# Side-chain swaps in a nanobody against Cas2

Target, the bacterial CRISPR-associated endoribonuclease Cas2: MLLISYDISDTKLRTRFAKFLKKFGERLQYSVFEIRNSERVLINIETQIKQYFEKKFSQNDSIIIFHMSAHCKITRYGFAKNQETDLLIL

Starting nanobody (VHH): QVQLQESGGGLVQAGGSLRLSCAASGSIAGALLLGWYRQAPGKEREFVAAIFNETILVYADSVKGRFTISRDNAKNTVYLQMNSLKPEDTAVYYCAVVLSRRDLQLYWGQGTQVTVSS

Predicted complex (target, then binder):
């Protein structure tokens, strides 16, 4: 299970991301989705984030992915990268 | 930094109930994630329940309808009410916290043993 929480300031980009996530899961809150599905779905989502959405972020935009089915792995794209703890997994 | 201490584990008969507590050394008000995980012998740790973004309650399918996560911000404590317990619920239960989007540090408790006898 994945929880995806995002803070995207541009309304068009935010709407496009929400429509994209609706293909894979359920909206739990305005900017929070639950994705109950496989590693393949996660790879697809992260590929689209890296190749499209992250490139269009404002300075304060972020997407956070919580991998809830295992050790609660947390991945952040965007916002405050010099404060992101998962970037220390080198 | 926050330290977490679980309590309330023990031995219980199948069909019984337990309430787990997780006391935090600091404020959990506004925490991004308050959660419970469990690990059975020889298995990977697995997700049980969480309060996400203060208001969203999320449960693993195996516990939905039997377990209830809650919190008391005044006491800096997270709870797991476990009802209709099954032998398959036998595990060490861990509290997990992420305090904010700015600090995605994941804090874990030491765990409390829950044993459900048939």
């Amino acid at each position: 299970m994945l929880l995806i929480s995002y803070d995207i300031s541009d309304t068009k980009l935010r709407t496009r991301f929400a429509k994209f996530l609706k293909k894979f899961g359920e909206r739990l809150q305005y900017s929070v989705f639950e994705i109950r599905n496989s590693e393949r779905v996660l790879i697809n989502i992260e590929t689209q984030i890296k190749q499209y959405f992250e490139k269009k972020f404002s300075q304060n935009d972020s997407i956070i992915i919580f991998h809830m089915s295992a050790h609660c792995k947390i991945t952040r794209y965007g916002f405050a990268k010099n404060q992101e703890t998962d970037l220390l997994i080198l | 930094q926050v330290q977490l201490q679980e309590s309330g584990g023990g031995l219980v008969q199948a069909g019984g109930s337990l309430r787990l507590s997780c006391a935090a050394s600091g404020s959990i008000a506004g925490a991004l994630l308050l959660g419970w995980y469990r690990q059975a012998p020889g298995k990977e740790r697995e997700f049980v329940a969480a309060i996400f973004n203060e208001t969203i309650l999320v449960y693993a399918d195996s516990v939905k309808g039997r377990f209830t996560i809650s919190r008391d911000n005044a006491k800096n404590t997270v709870y797991l009410q476990m009802n209709s317990l099954k032998p398959e619920d036998t595990a060490v239960y861990y509290c997990a916290v992420v305090l904010s989007r700015r600090d995605l540090q994941l804090y874990w408790g030491q765990g409390t043993q829950v044993t459900v006898s048939s």

The site lies mostly on Cas2 strands, where hydrophobic L3, V32, I64, F66, M68, I74 and L88 sit among polar S5, Q29, S62 and R76. Cas2 loops add residues such as N60, F79 and L90.

All structures and binding outcomes here are computed predictions, not measurements. Numbering is sequential along each chain rather than by an antibody scheme. Target residues are introduced by "Cas2"; all others belong to the nanobody. Each design is built on, and compared with, the best design so far.

## Design 1

Q: L32 in CDR1 rests on Cas2 F66, and N53 in CDR2 hydrogen-bonds to Cas2 Q29. Do L32I and N53V give Cas2 a stronger partner?

A: Yes, a stronger one is predicted, and both swaps carry forward. I32 keeps its contact, V53 grazes Cas2 S5, Q29 and V32, and F52 gains Cas2 I4. The hydrogen bond seems dispensable, though neither swap can be credited alone.

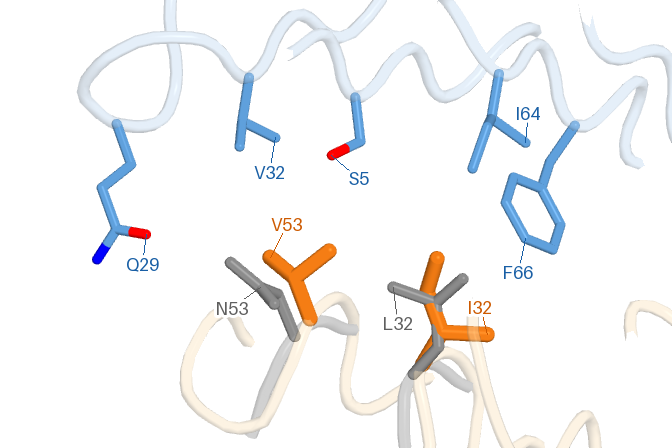
L32I and N53V, with old side chains gray and new ones orange, beside Cas2 S5, Q29, V32, I64 and F66 in blue. The close-ups each come from a single predicted structure, whose polar contacts are dashed; the text follows the consensus of the predictions, so the two can differ.

## Design 2

Q: In CDR3, V98 touches Cas2 F66, and L104 touches Cas2 I64, I74 and R76. Should V98F with L104W enhance or reduce affinity?

A: A large reduction is expected. F98 adds Cas2 I74 and L88, while W104 adds Cas2 T75, T85, D86 and L88 and hydrogen-bonds to the Cas2 T85 backbone. Y37 loses Cas2 M68. The bulky rings may disturb the fit despite their reach.

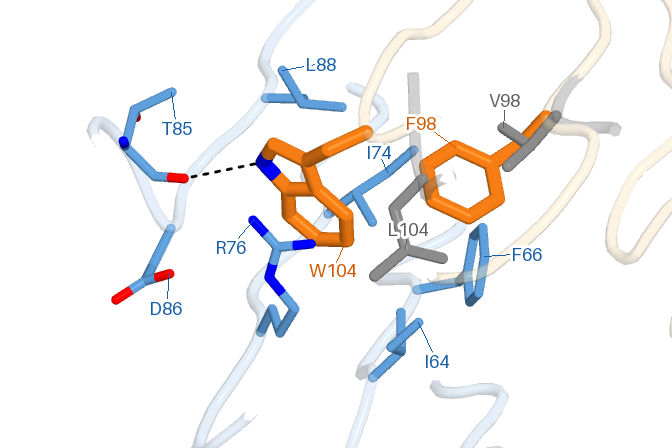
V98F and L104W near Cas2 F66, I74, T85 and L88, with the old binder overlaid on the new pose.

## Design 3

Q: F52 in CDR2 covers Cas2 L3, I4, S5, V32 and F66. Would the nanobody bind better or worse after F52L?

A: Worse, in the model. L52 meets Cas2 L3, F66 and M68 in a shifted pose, where L33 and Y37 lose Cas2 M68 and L33 also loses Cas2 F66. With these neighbours, the shift probably costs more than it gains.

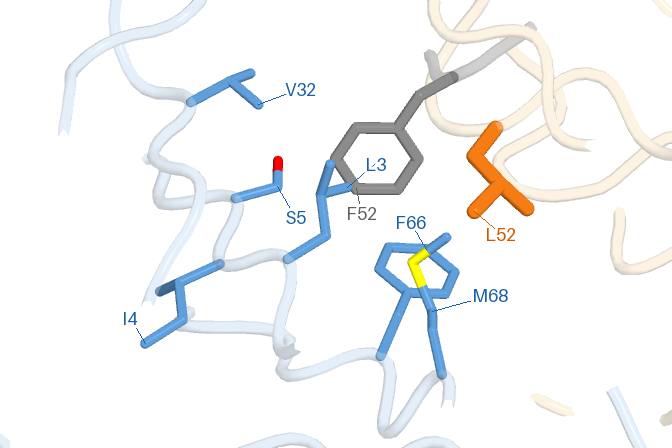
F52L among Cas2 L3, I4, S5, V32, F66 and M68.

## Design 4

Q: Suppose you might order F52S, which replaces the ring lying on Cas2 L3, V32 and F66. Does it bind better or worse?

A: Far worse; predicted binding drops, and no reliable pose emerges. Serine is probably too small and polar for this hydrophobic patch.

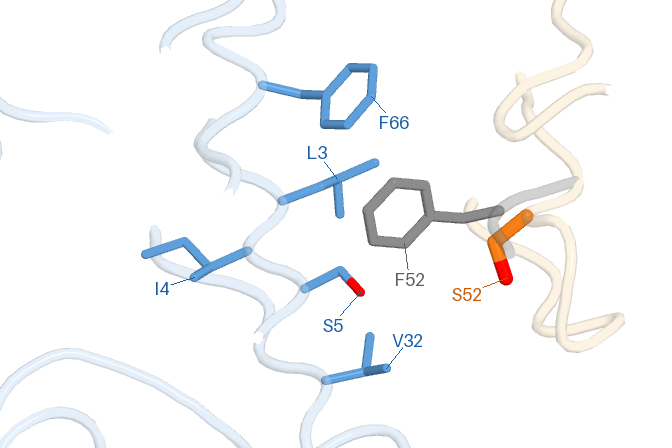
F52S overlaid on the earlier pose, near Cas2 L3, V32 and F66.

## Design 5

Q: F52Y adds a hydroxyl to that same ring against Cas2 L3, V32 and F66. Does it make a stronger partner?

A: No, a weaker one is predicted. Y52 contacts Cas2 L3, F66 and M68, and the pose moves, taking L33 and Y37 off Cas2 M68. The hydroxyl may be costly to bury here.

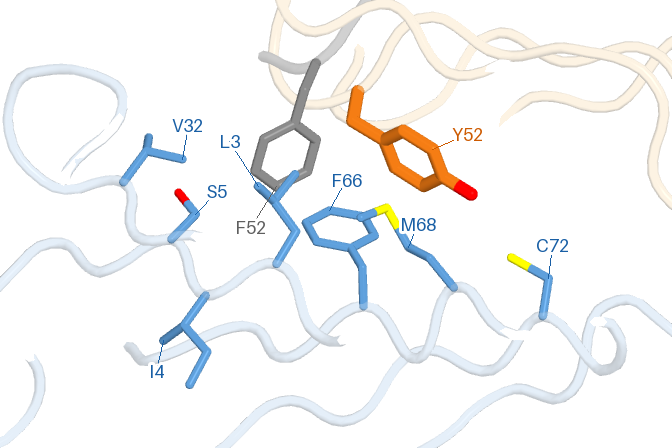
F52Y near Cas2 L3, V32, F66 and M68.

## Design 6

Q: I56 in CDR2 lies against Cas2 L28, Q29 and V32. Is I56L likely to enhance or reduce affinity?

A: It is expected to reduce it. L56 keeps the same partners, although F52 loses Cas2 I4. The contacts explain little; isoleucine's branching may simply fit better.

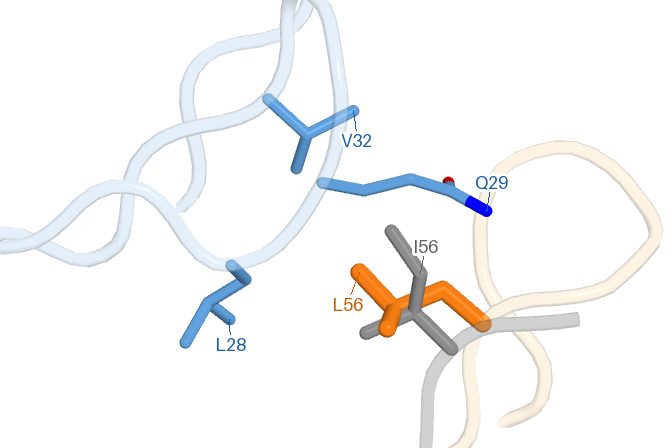
I56L beside Cas2 L28, Q29 and V32.

## Design 7

Q: R102 in CDR3 only brushes Cas2 R76 and F79. Would binding be better or worse after R102K?

A: Neither; predicted binding is similar, and R102 stays. K102 makes a backbone hydrogen bond to Cas2 R76. The side chain seems to contribute little in this pose.

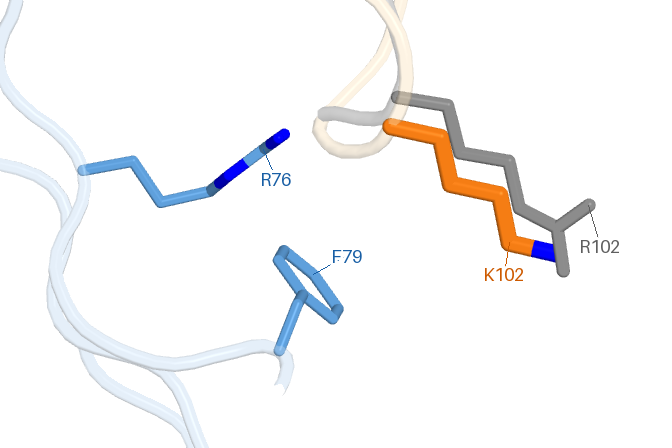
R102K beside Cas2 R76 and F79.

## Design 8

Q: You are considering F52R, at the position covering Cas2 L3, V32 and F66. Does this variant bind better or worse?

A: Far worse, by prediction, with no dependable pose. Burying a charge against these nonpolar side chains is probably too costly.

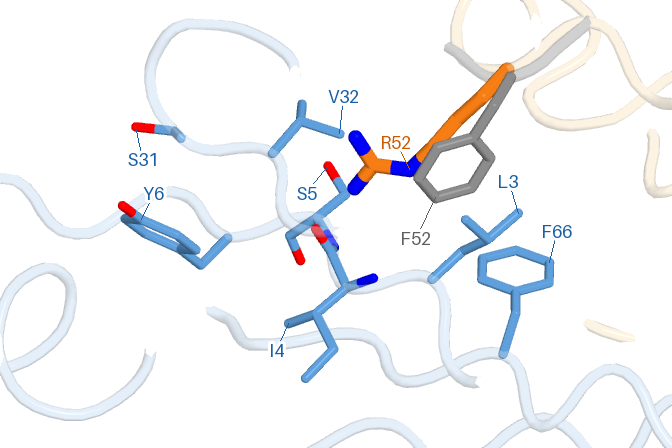
F52R overlaid on the earlier pose, near Cas2 L3, S5, V32 and F66.

## Design 9

Q: V58 in CDR2 contacts Cas2 M1 and L3, while L104 contacts Cas2 I64, I74 and R76. Do V58E and L104R make a stronger partner?

A: No, a much weaker one is predicted, and its placement is uncertain. Both swaps put charge into largely hydrophobic contacts, and Cas2 R76 might repel R104. Either swap could be responsible.

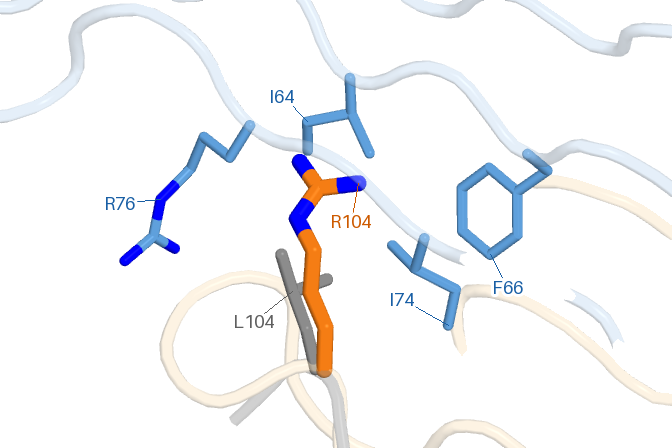
L104R overlaid on the earlier pose, near Cas2 I64, F66, I74 and R76.

## Design 10

Q: I56G removes the side chain touching Cas2 L28, Q29 and V32. Is it affinity-enhancing or affinity-reducing?

A: It is expected to be strongly reducing. G56 holds no lasting contact, and the nanobody docks differently. Isoleucine likely anchors CDR2, which glycine may also loosen.

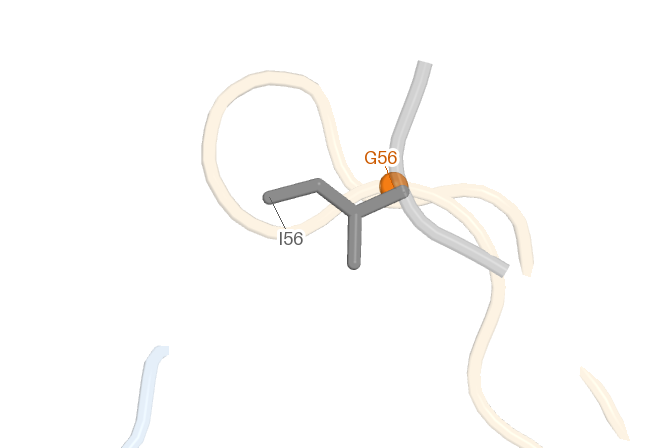
I56G, with the old binder overlaid on the new pose and no Cas2 residue close enough to draw.

## Design 11

Q: L104 sits on Cas2 I64, I74 and R76. Would the nanobody bind better or worse after L104G?

A: Far worse, the model suggests. G104 only skims Cas2 I74 and R76. Although E44 gains a hydrogen bond to Cas2 H71, L33 and Y37 lose Cas2 M68. Leucine's bulk appears to support the wider interface.

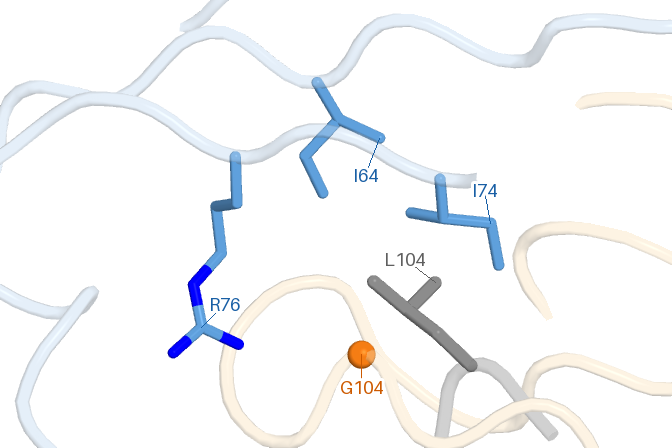
L104G beside Cas2 I64, I74 and R76.

## Design 12

Q: L106 in CDR3 touches Cas2 C72. If you order L106V, should you expect better or worse binding?

A: Better; predicted binding improves, and L106V joins the best design so far. The pose shifts, placing V106 on Cas2 L88 and L90. I32 trades Cas2 F66 for Cas2 I64, while L33 and Y37 leave Cas2 M68 for Cas2 I74 and L90, respectively. The shorter side chain may let the nanobody settle against the target's hydrophobic C-terminal end.

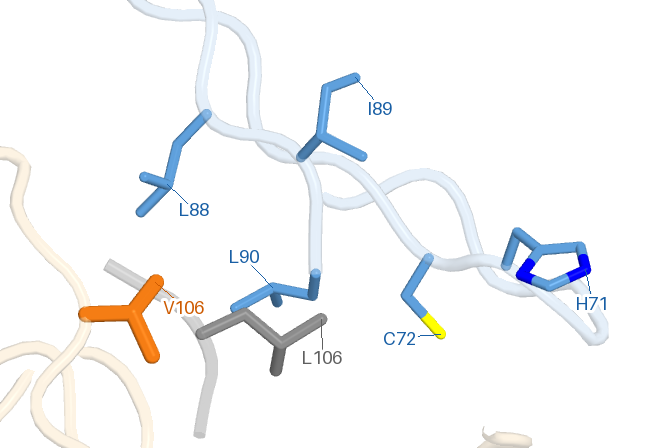
L106V near Cas2 C72, L88 and L90.

## Design 13

Q: D103 in CDR3 grazes Cas2 R76, and L104 now rests on Cas2 R76, D86 and L88. Do D103F and L104I make a stronger partner?

A: No, a far weaker one is predicted. F103 reaches Cas2 T85, I104 keeps leucine's partners, and contacts elsewhere rearrange. These changes neither explain the drop clearly nor single out a swap.

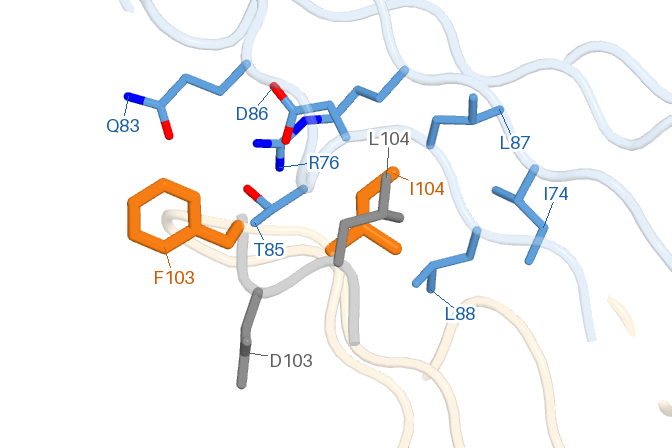
D103F and L104I near Cas2 R76, T85, D86 and L88.

## Design 14

Q: R102 now hydrogen-bonds to Cas2 N60, lies on Cas2 F79 and makes a backbone hydrogen bond to Cas2 R76. Should R102K enhance or reduce affinity here?

A: A reduction is expected. K102 only brushes Cas2 R76 and F79, and the pose shifts. Unlike in design 7, arginine has interactions to lose, which lysine's shorter reach and simple amine apparently cannot maintain.

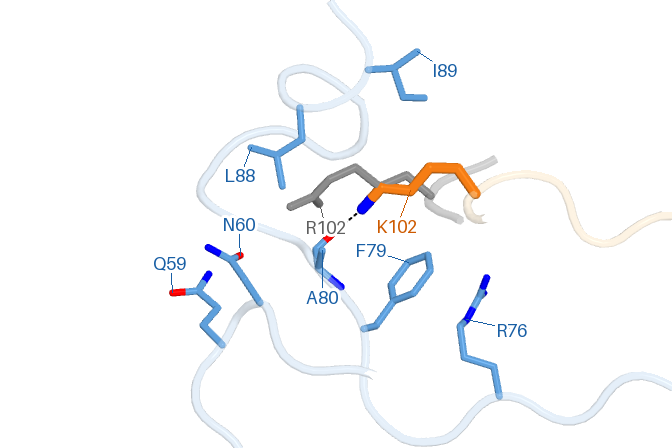
R102K near Cas2 N60, R76 and F79.

## Design 15

Q: V58 now contacts Cas2 M68. Would binding be better or worse after V58Y?

A: Much worse, as modelled. Y58 touches Cas2 M1 and M68, but I32, L33 and Y37 lose the contacts gained in design 12. The larger ring may disrupt that arrangement.

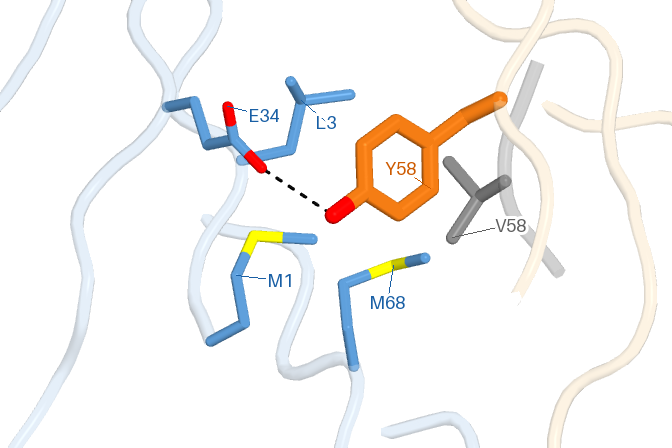
V58Y near Cas2 M1, L3, E34 and M68.

## Design 16

Q: F52 now covers Cas2 L3, S5, I64 and F66, and L104 meets Cas2 R76, D86 and L88. Is F52Y with L104I worth ordering for tighter binding?

A: No; predicted binding drops sharply. Y52 meets Cas2 L3, F66 and M68, while I104 sits on Cas2 I74 and R76. Tyrosine's cost would echo design 5, but the effects cannot be separated.

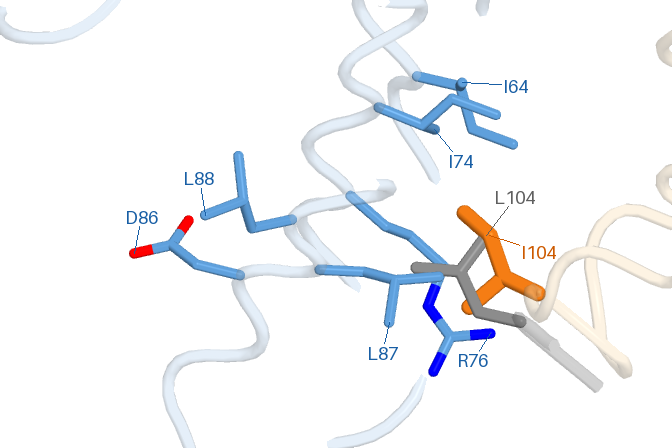
L104I near Cas2 I74, R76, D86 and L88.

## Design 17

Q: With F52 still on Cas2 L3, S5, I64 and F66, does F52L make a stronger partner than the best design so far?

A: Yes, a stronger one is predicted, and F52L carries forward. L52 contacts Cas2 L3, F66 and M68, I32 and V53 gain Cas2 F66, and V58 gains Cas2 M1. Only L106V distinguishes this sequence from design 3, so leucine probably suits the pose that V106 allows.

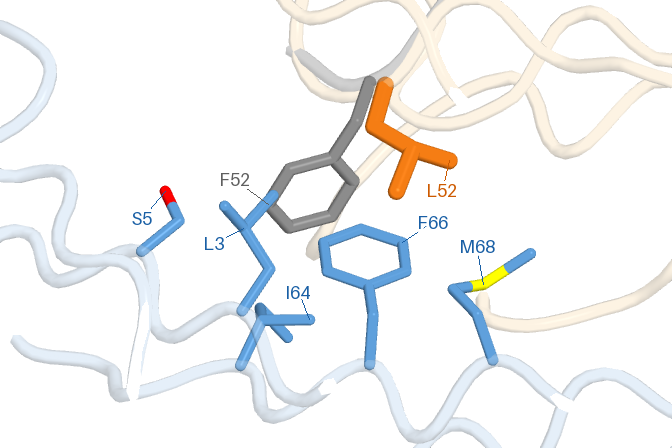
F52L among Cas2 L3, S5, I64, F66 and M68.

## Design 18

Q: L33 in CDR1 now touches Cas2 L90. Is L33M affinity-enhancing or affinity-reducing?

A: It is expected to be neither, so L33 stays. M33 keeps that contact and adds Cas2 C72, a gain perhaps offset by methionine's flexibility.

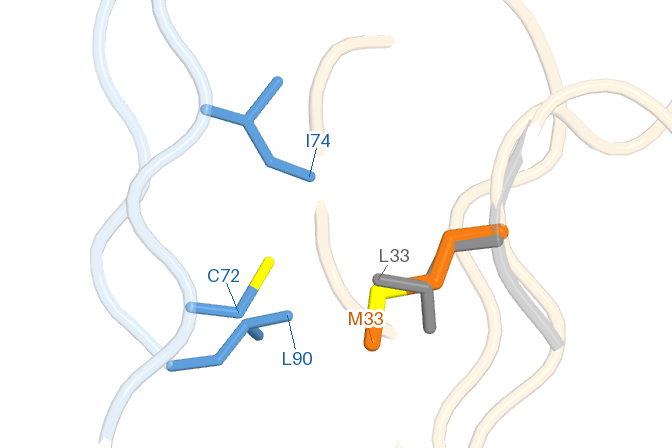
L33M near Cas2 C72, I74 and L90.

## Design 19

Q: L52 nestles against Cas2 L3, F66 and M68. Would the nanobody bind better or worse after L52Y?

A: Far worse, by prediction. Y52 keeps those partners, but L33 and Y37 lose Cas2 L90, and F47 loses Cas2 M68. Accommodating the hydroxyl-bearing ring may strain the surrounding interface.

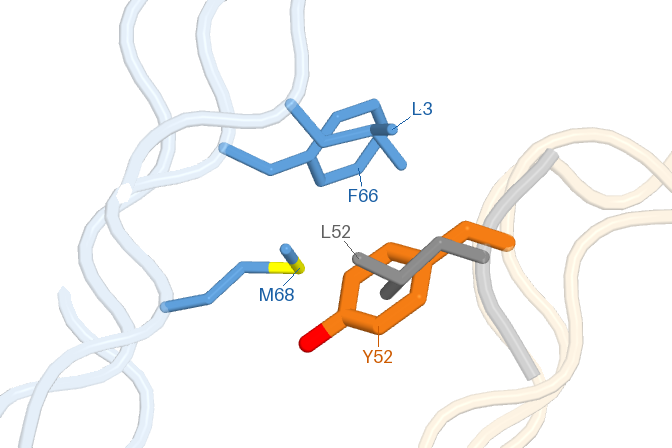
L52Y beside Cas2 L3, F66 and M68.

## What Cas2 wants from a binder

The best overall is design 17, which carries L32I, F52L, N53V and L106V. It is predicted to bind far better than the start, with a confidently modelled interface.

Final sequence: QVQLQESGGGLVQAGGSLRLSCAASGSIAGAILLGWYRQAPGKEREFVAAILVETILVYADSVKGRFTISRDNAKNTVYLQMNSLKPEDTAVYYCAVVLSRRDLQVYWGQGTQVTVSS

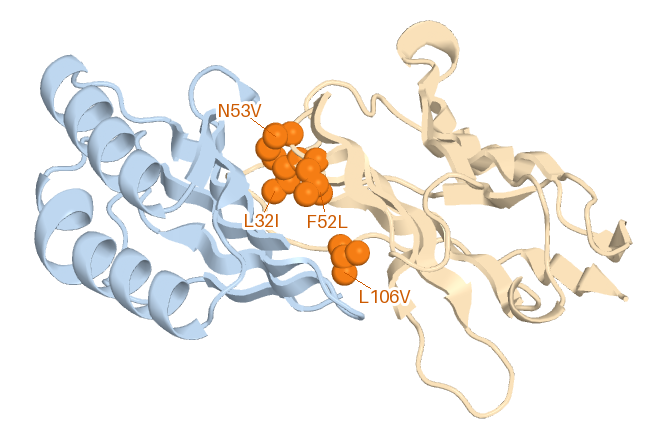
The final complex, with Cas2 pale blue, the nanobody pale orange and side chains that differ from the start as orange spheres.

The predictions favor moderately sized aliphatic side chains over the target's strands. L52 covers Cas2 L3, F66 and M68, supported by I32, V53 and V58, while I56 holds Cas2 L3 and L28. L104 lies on Cas2 R76, D86 and L88. V106 meets Cas2 L88 and L90, with L33 and framework Y37 and W108 also on Cas2 L90.

The favored polar contacts come from T55, hydrogen-bonding to Cas2 Q29, and from arginines: R101 bonds to Cas2 S5 and S62, and R102 to Cas2 N60.

The predictions disfavor serine, arginine or tyrosine at nanobody position 52, leucine or glycine at 56, tyrosine at 58, glycine at 104 and, once V106 is present, lysine at 102. Other replacements at 58, 98, 103 and 104 fare poorly but appear only in pairs. Extra contacts alone do not ensure better predicted binding, and a swap such as F52L can deserve another try once the pose changes.